The target is the late competence development protein ComFB from Bacillota.

Target sequence: MIRNYIELTVEETVDDVIQKYKEKNPNTCTCARCRLDTMAIALNNLPTRYVVTNEGEIYTKVAMDLVGGRAQIVAAILNAIKIVQSNPRH

Starting nanobody, numbered sequentially along the chain: QVQLVESGGGMVQPGGSLRLSCAASGFTFSDADFSWVRRAPGKGPEWVSSITSIFNFDLYADSVKGRFTISRDNAKNTLYLQMNSLKPEDTALYYCAKNGWSDWTVSSDWGQGTQVTVSS

The two are predicted to dock like this:
Amino acid sequence: MIRNYIELTVEETVDDVIQKYKEKNPNTCTCARCRLDTMAIALNNLPTRYVVTNEGEIYTKVAMDLVGGRAQIVAAILNAIKIVQSNPRH
Amino acid sequence: QVQLVESGGGMVQPGGSLRLSCAASGFTFSDADFSWVRRAPGKGPEWVSSITSIFNFDLYADSVKGRFTISRDNAKNTLYLQMNSLKPEDTALYYCAKNGWSDWTVSSDWGQGTQVTVSS
Repeated sequence: MIRNYIELTVEETVDDVIQKYKEKNPNTCTCARCRLDTMAIALNNLPTRYVVTNEGEIYTKVAMDLVGGRAQIVAAILNAIKIVQSNPRH
Repeated sequence: QVQLVESGGGMVQPGGSLRLSCAASGFTFSDADFSWVRRAPGKGPEWVSSITSIFNFDLYADSVKGRFTISRDNAKNTLYLQMNSLKPEDTALYYCAKNGWSDWTVSSDWGQGTQVTVSS
């Protein structure tokens, strides 16, 4: 199966980032629309990294470079939160 | 040239503490995002923690939340990982990684790693 590692990682991570952002910004909206808008903006500002998975496991040799990029994914989510919270669609 | 040098590893008993350091040079430290990644014997790499330059956000894998703390000292160009309440499962080679997004080319710069061994 081919999966976009960046998309999977954003999906795994976005809720933790939003919750931590809300700790410093109590008026942060966490509704489903804002969450999806955050993910979409983040993904559109990140490259794609398609990987071949077998039962959900990523081939270990490629995983070192992918795992090392997690901080930049978090940074893209943070920037997306700022955009969404400044112009909520609800 | 980008250089990352990890240090501070060693042998400790379960429940012990260690502080890892990653000395960095060859780039503007305060603008960079960093991750700690570990690799246990016979296992693939595991993300441990990240810290961002924007907002100085720190995030952790579930397996280390509450026990590990990532931090940075921009004056010393050094990244840290404070590891408390260590378990045998934390035994691994620990790497610091600098991420750079140049023209959407994802590349991670790695140090040589520092070994942490947790055993009684």

All structures and binding outcomes described here were computed, not measured.

## Variant 1: W101N+S108A

With W101N+S108A, predicted affinity rose, and both CDR3 mutations were kept. The binder's Trp101 had rested against target Pro47 and hydrogen-bonded to Gln72, whereas Asn101 found no steady partner. Ala108 settled against target Gly68, which the serine had only grazed. Closer packing there may have helped, but this variant alone could not separate the mutations.

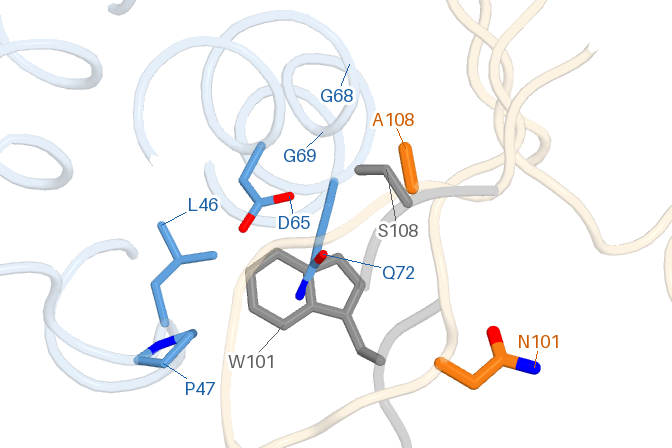
W101N+S108A near target Pro47, Gly68 and Gln72, with old side chains in gray, new ones in orange and target residues in blue. These views use one predicted model apiece and draw its polar contacts as dashes; the description keeps to bonds found in a majority of the models.

## Variant 2: N99L

N99L, in CDR3, made the modelled interaction much weaker. Asn99 had hydrogen-bonded to the target backbone at Gly68, Gly69 and Gln72. Leucine still touched Gly68 and Gln72, but its side chain could form no such bonds and was probably too bulky so close to the helix.

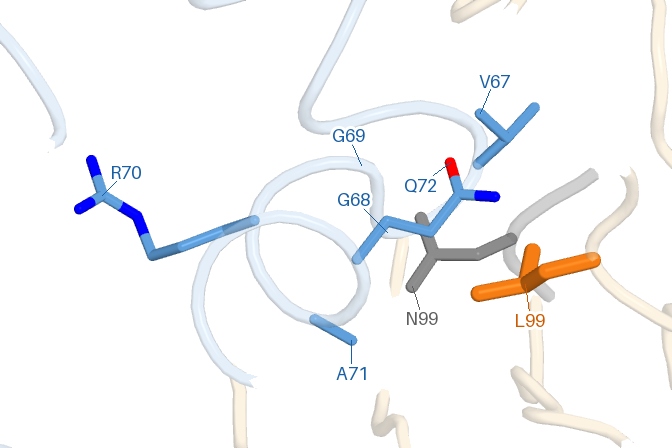
N99L beside target Gly68, Gly69 and Gln72.

## Variant 3: N99M

Predicted affinity also fell sharply with N99M. Methionine lay against target Gly69 and Gln72 without the asparagine's hydrogen bonds, and the binder's Pro45 and Trp47 lost contact with target Val67. Even a flexible side chain seemed hard to accommodate at this length.

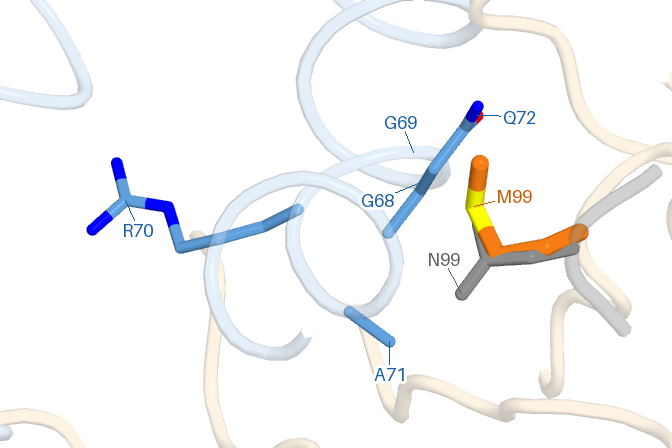
N99M beside target Gly69, Ala71 and Gln72.

## Variant 4: F55Y

F55Y, in CDR2, left predicted affinity about the same and was not kept. Phe55 had touched target Tyr21 and Leu78. Tyrosine retained Leu78 and exchanged the Tyr21 contact for a hydrogen bond to Lys82, apparently an even trade.

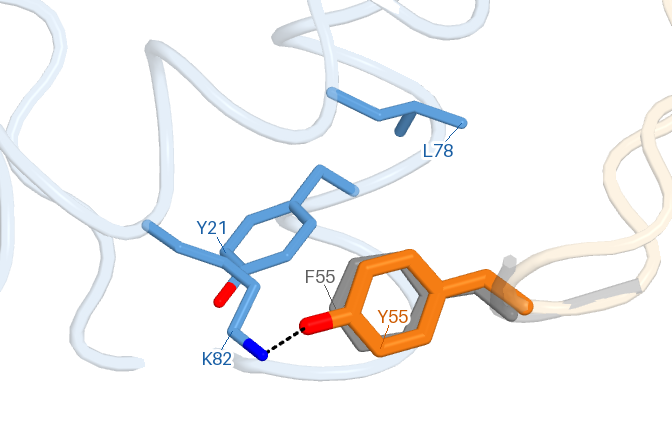
F55Y with target Tyr21, Leu78 and Lys82.

## Variant 5: T52S

The modelled interaction weakened with T52S. In CDR2, Thr52 had nestled against target Val74, Ala75 and Leu78, while serine made no lasting contact. The threonine's methyl group was probably what engaged this hydrophobic patch.

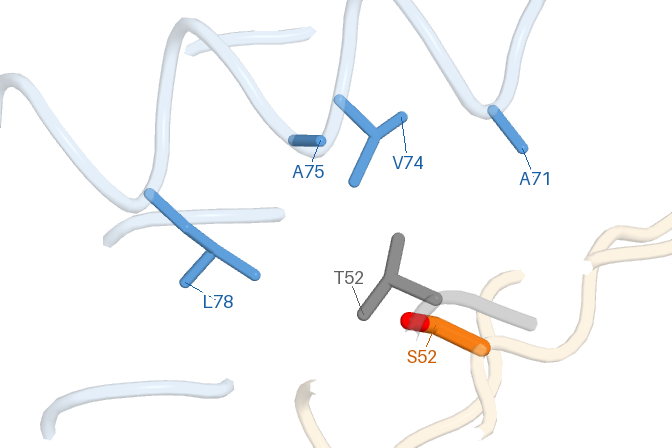
T52S facing target Val74, Ala75 and Leu78.

## Variant 6: S35G

S35G, in CDR1, lowered predicted affinity. Ser35 had only brushed target Val67, Gly68, Arg70 and Ala71, and glycine had no steady contact. Such faint contacts explain little, though removing the side chain may have left a cavity or loosened the nanobody locally.

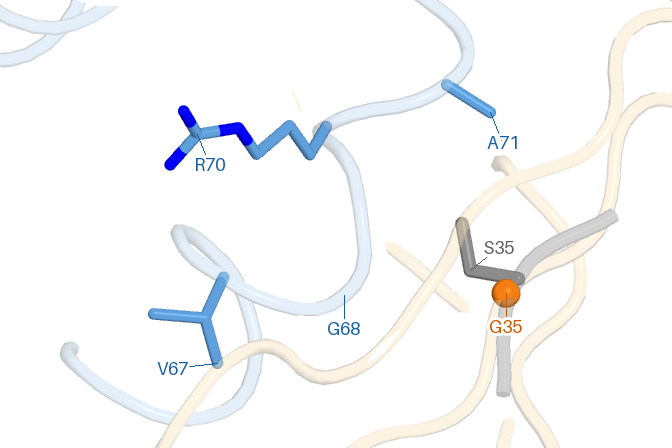
S35G opposite target Val67, Gly68, Arg70 and Ala71.

## Variant 7: N99A

N99A strengthened the modelled interaction and joined the best design so far. Alanine gave up the asparagine's hydrogen bonds to the target backbone and kept only a contact with Gln72, so the contacts do not explain the gain. Taken with leucine and methionine, the result suggests that small size mattered more here than hydrogen bonding.

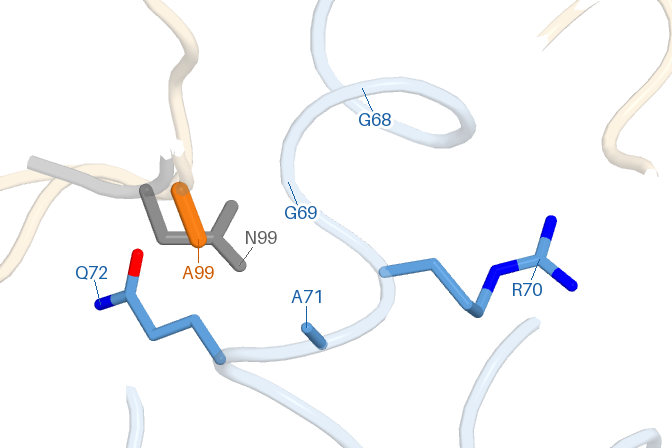
N99A beside target Gly68, Gly69 and Gln72.

## Variant 8: S107T

Predicted affinity hardly moved with S107T, and serine stayed. Both residues at this CDR3 position merely skimmed target Asp65, Gly69 and Gln72, so the added methyl group presumably had little to engage.

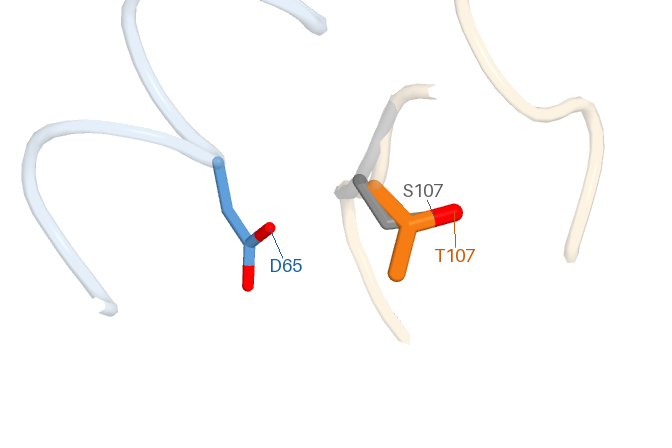
S107T near target Asp65.

## Variant 9: S35R

S35R brought a steep fall in predicted affinity. Serine had sat lightly against the target helix around Gly68 and Ala71. With arginine the nanobody could not be placed reliably, so no new contacts can be described, but a long, charged side chain probably had no room there.

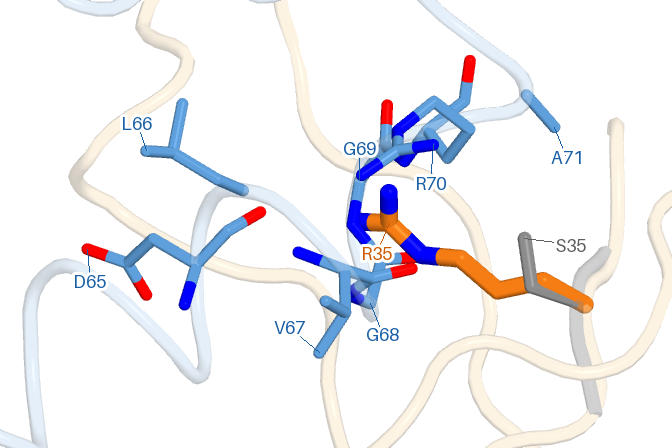
S35R laid onto the earlier design's pose, near target Val67, Gly68, Arg70 and Ala71.

## Variant 10: F55D

F55D raised predicted affinity and was carried forward. In the best design so far, Phe55 had only grazed target Lys24 and Lys82, whereas aspartate formed a salt bridge with Lys82. A negative charge likely suited this basic spot better than a loosely engaged ring. Elsewhere, the binder's Ser35 gained a hydrogen bond to the backbone of target Ala71.

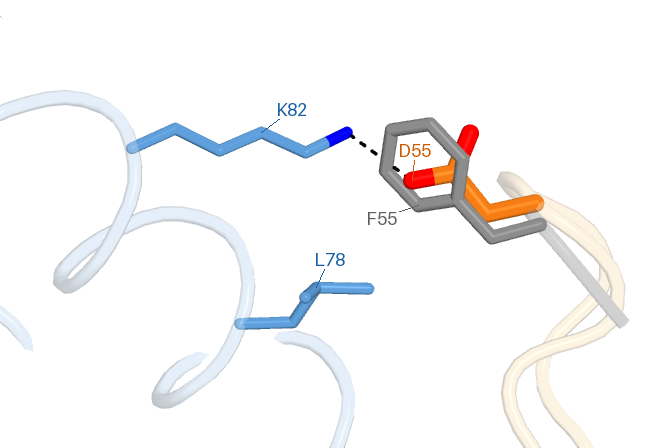
F55D with target Leu78 and Lys82.

## Variant 11: T52V

The modelled interaction was about as strong with T52V, which was not adopted. Valine preserved the threonine's contacts with target Val74 and Ala75 and added Ala71. Set beside the serine result, this suggests that the branched shape counted for more than the hydroxyl.

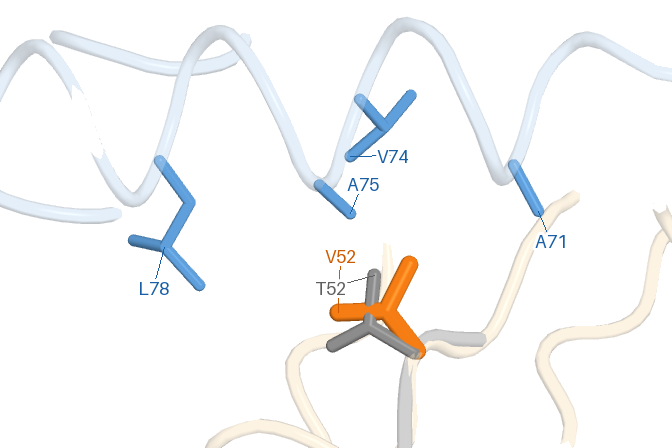
T52V facing target Ala71, Val74 and Ala75.

## Variant 12: F57W+S102Y

Together, F57W+S102Y made the modelled interaction far weaker. In CDR2, Phe57 had fitted among target Val17, Lys20, Tyr21, Val74 and Leu78; tryptophan reached Lys24 but lost both valines. In CDR3, Ser102 had made a backbone hydrogen bond to target Gln72, which tyrosine scarcely reached. Either enlargement, or both, could have been responsible.

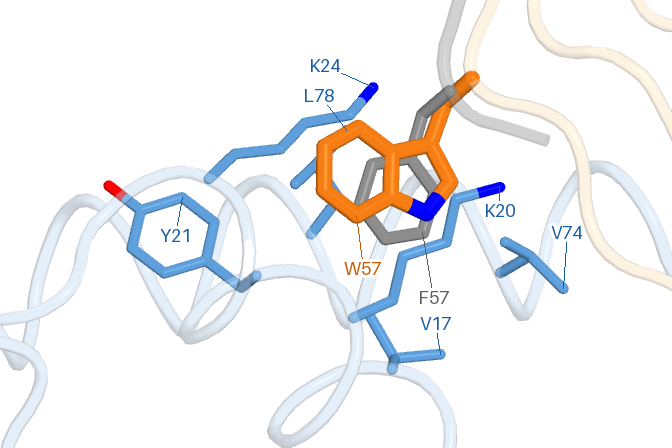
F57W among target Val17, Lys20, Tyr21, Lys24, Val74 and Leu78.

## Variant 13: T105G

Predicted affinity fell with T105G. Neither residue made more than glancing contact around target Pro47 and Arg49, but the neighbouring CDR3 contacts shifted. The binder's Trp104 gained target Arg49, while its Ser102 lost the bond to Gln72 and its Val106 left Ile73. Glycine may have let the loop adopt a less favourable shape.

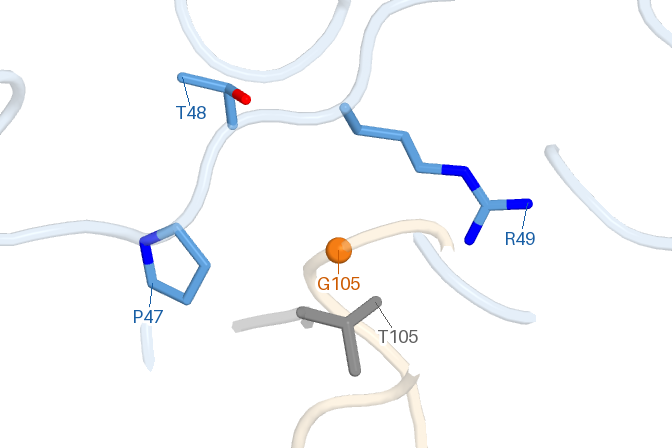
T105G near target Pro47, Thr48 and Arg49.

## Variant 14: G100R

With G100R the modelled interaction grew stronger, and this CDR3 mutation was kept. Gly100 had been marginally in touch with target Gln72, and arginine had no steady partner. Packing against Gln72 passed from the binder's Ala99 to Asn101. No direct contact explains the gain, which might reflect a stiffer or reshaped loop.

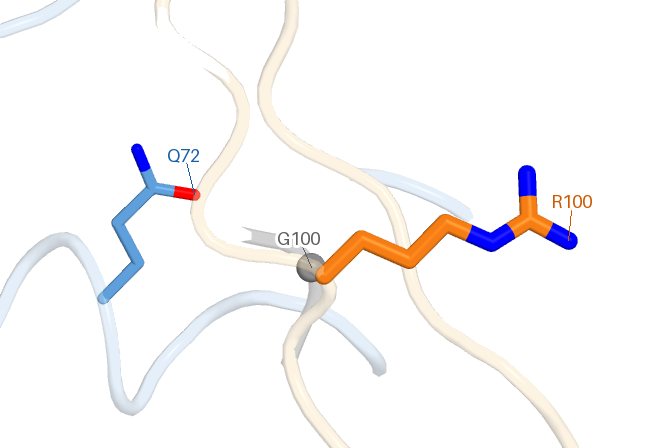
G100R near target Gln72.

## Variant 15: T52V+D103E

T52V+D103E made no appreciable difference to predicted affinity, and neither mutation was retained. Val52 again added target Ala71, although the binder's Asp33 lost its own contact there. In CDR3, Glu103 remained on the fringe of target Pro47, as aspartate had, consistent with a conservative change at the interface's edge.

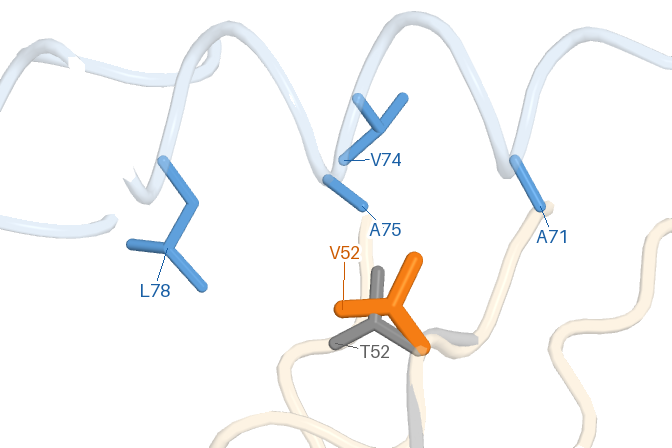
T52V with target Ala71, Val74, Ala75 and Leu78.

## Variant 16: A108Y

A108Y sharply lowered predicted affinity. Tyrosine abandoned the alanine's contact with target Gly68, lying instead against Asp65 and Gly69 and hydrogen-bonding to Gln72. Meanwhile the binder's Trp47 and Leu59 lost target Val67 and Val74, respectively. The ring probably won its new contacts at the expense of the wider fit.

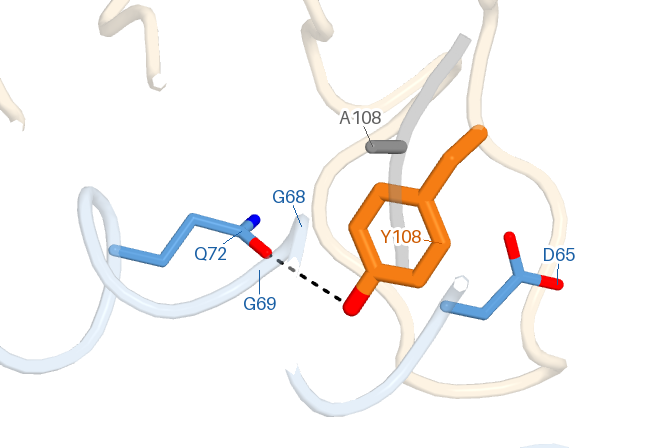
A108Y among target Asp65, Gly68, Gly69 and Gln72.

## Variant 17: A108S

Restoring the starting residue with A108S weakened the modelled interaction, so alanine stayed. Serine kept the contact with target Gly68 and hydrogen-bonded to the backbone of Asp65, but the binder's Pro45, Trp47 and Trp110 lost target Ala63, Val67 and Gly68, respectively. The polar contacts apparently did not repay that lost packing. This isolated a benefit of Ala108, at least in this background.

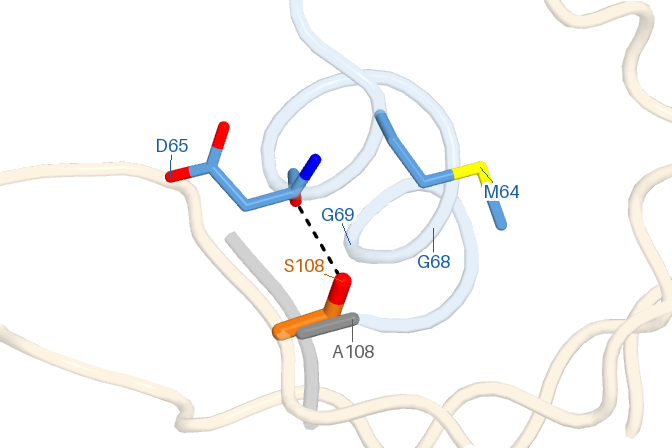
A108S near target Met64, Asp65 and Gly68.

## The final design

The best design overall was variant 14, carrying F55D+N99A+G100R+W101N+S108A. Its predicted affinity was far above that of the starting nanobody, and its interface was modelled with confidence.

Final sequence: QVQLVESGGGMVQPGGSLRLSCAASGFTFSDADFSWVRRAPGKGPEWVSSITSIDNFDLYADSVKGRFTISRDNAKNTLYLQMNSLKPEDTALYYCAKARNSDWTVSADWGQGTQVTVSS

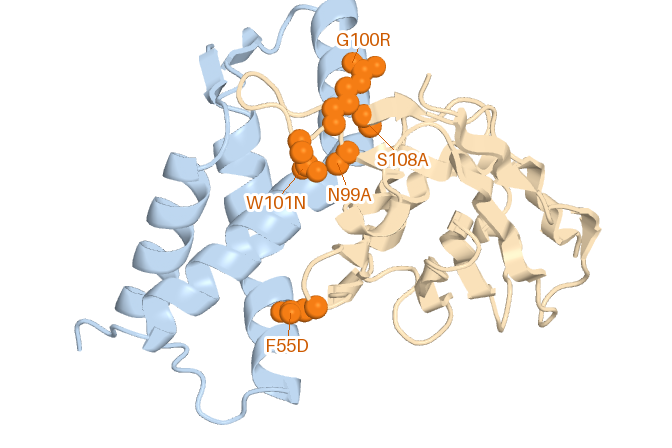
The final complex, with the target in pale blue, the binder in pale orange and side chains that differ from the start as orange spheres.

## What this target wants

The predictions favour a close, largely hydrophobic fit along the target helix from Ala63 to Leu78. The binder's framework residues Val37, Pro45, Trp47 and Trp110 covered the end around target Met64 and Val67. Further along, binder Thr52 met Val74 and Ala75, while Phe57 and Leu59 bridged to the target helix bearing Val17 and Lys20. Position 52 is best given a branched side chain, threonine or valine.

Where the binder faces target Gly68 to Gln72, small side chains are preferred: alanine at 99 and 108, and serine rather than glycine at 35. In CDR3, the backbones of Asn101 and Ser102 bonded to target Gln72, and Val106 lay among target Ile6, Pro47 and Ile73. Arg100 and Thr105 both did better than glycine, perhaps by supporting that loop. Around the edge, the modelled interface paired opposite charges: binder Asp55 with target Lys82, Asp58 with Lys20, and Lys65 with Asp16.

The predictions argue most strongly against bulk at binder positions 35, 99 and 108, and against combining Trp57 with Tyr102. They also discourage adding hydrogen bonds at the cost of the surrounding packing.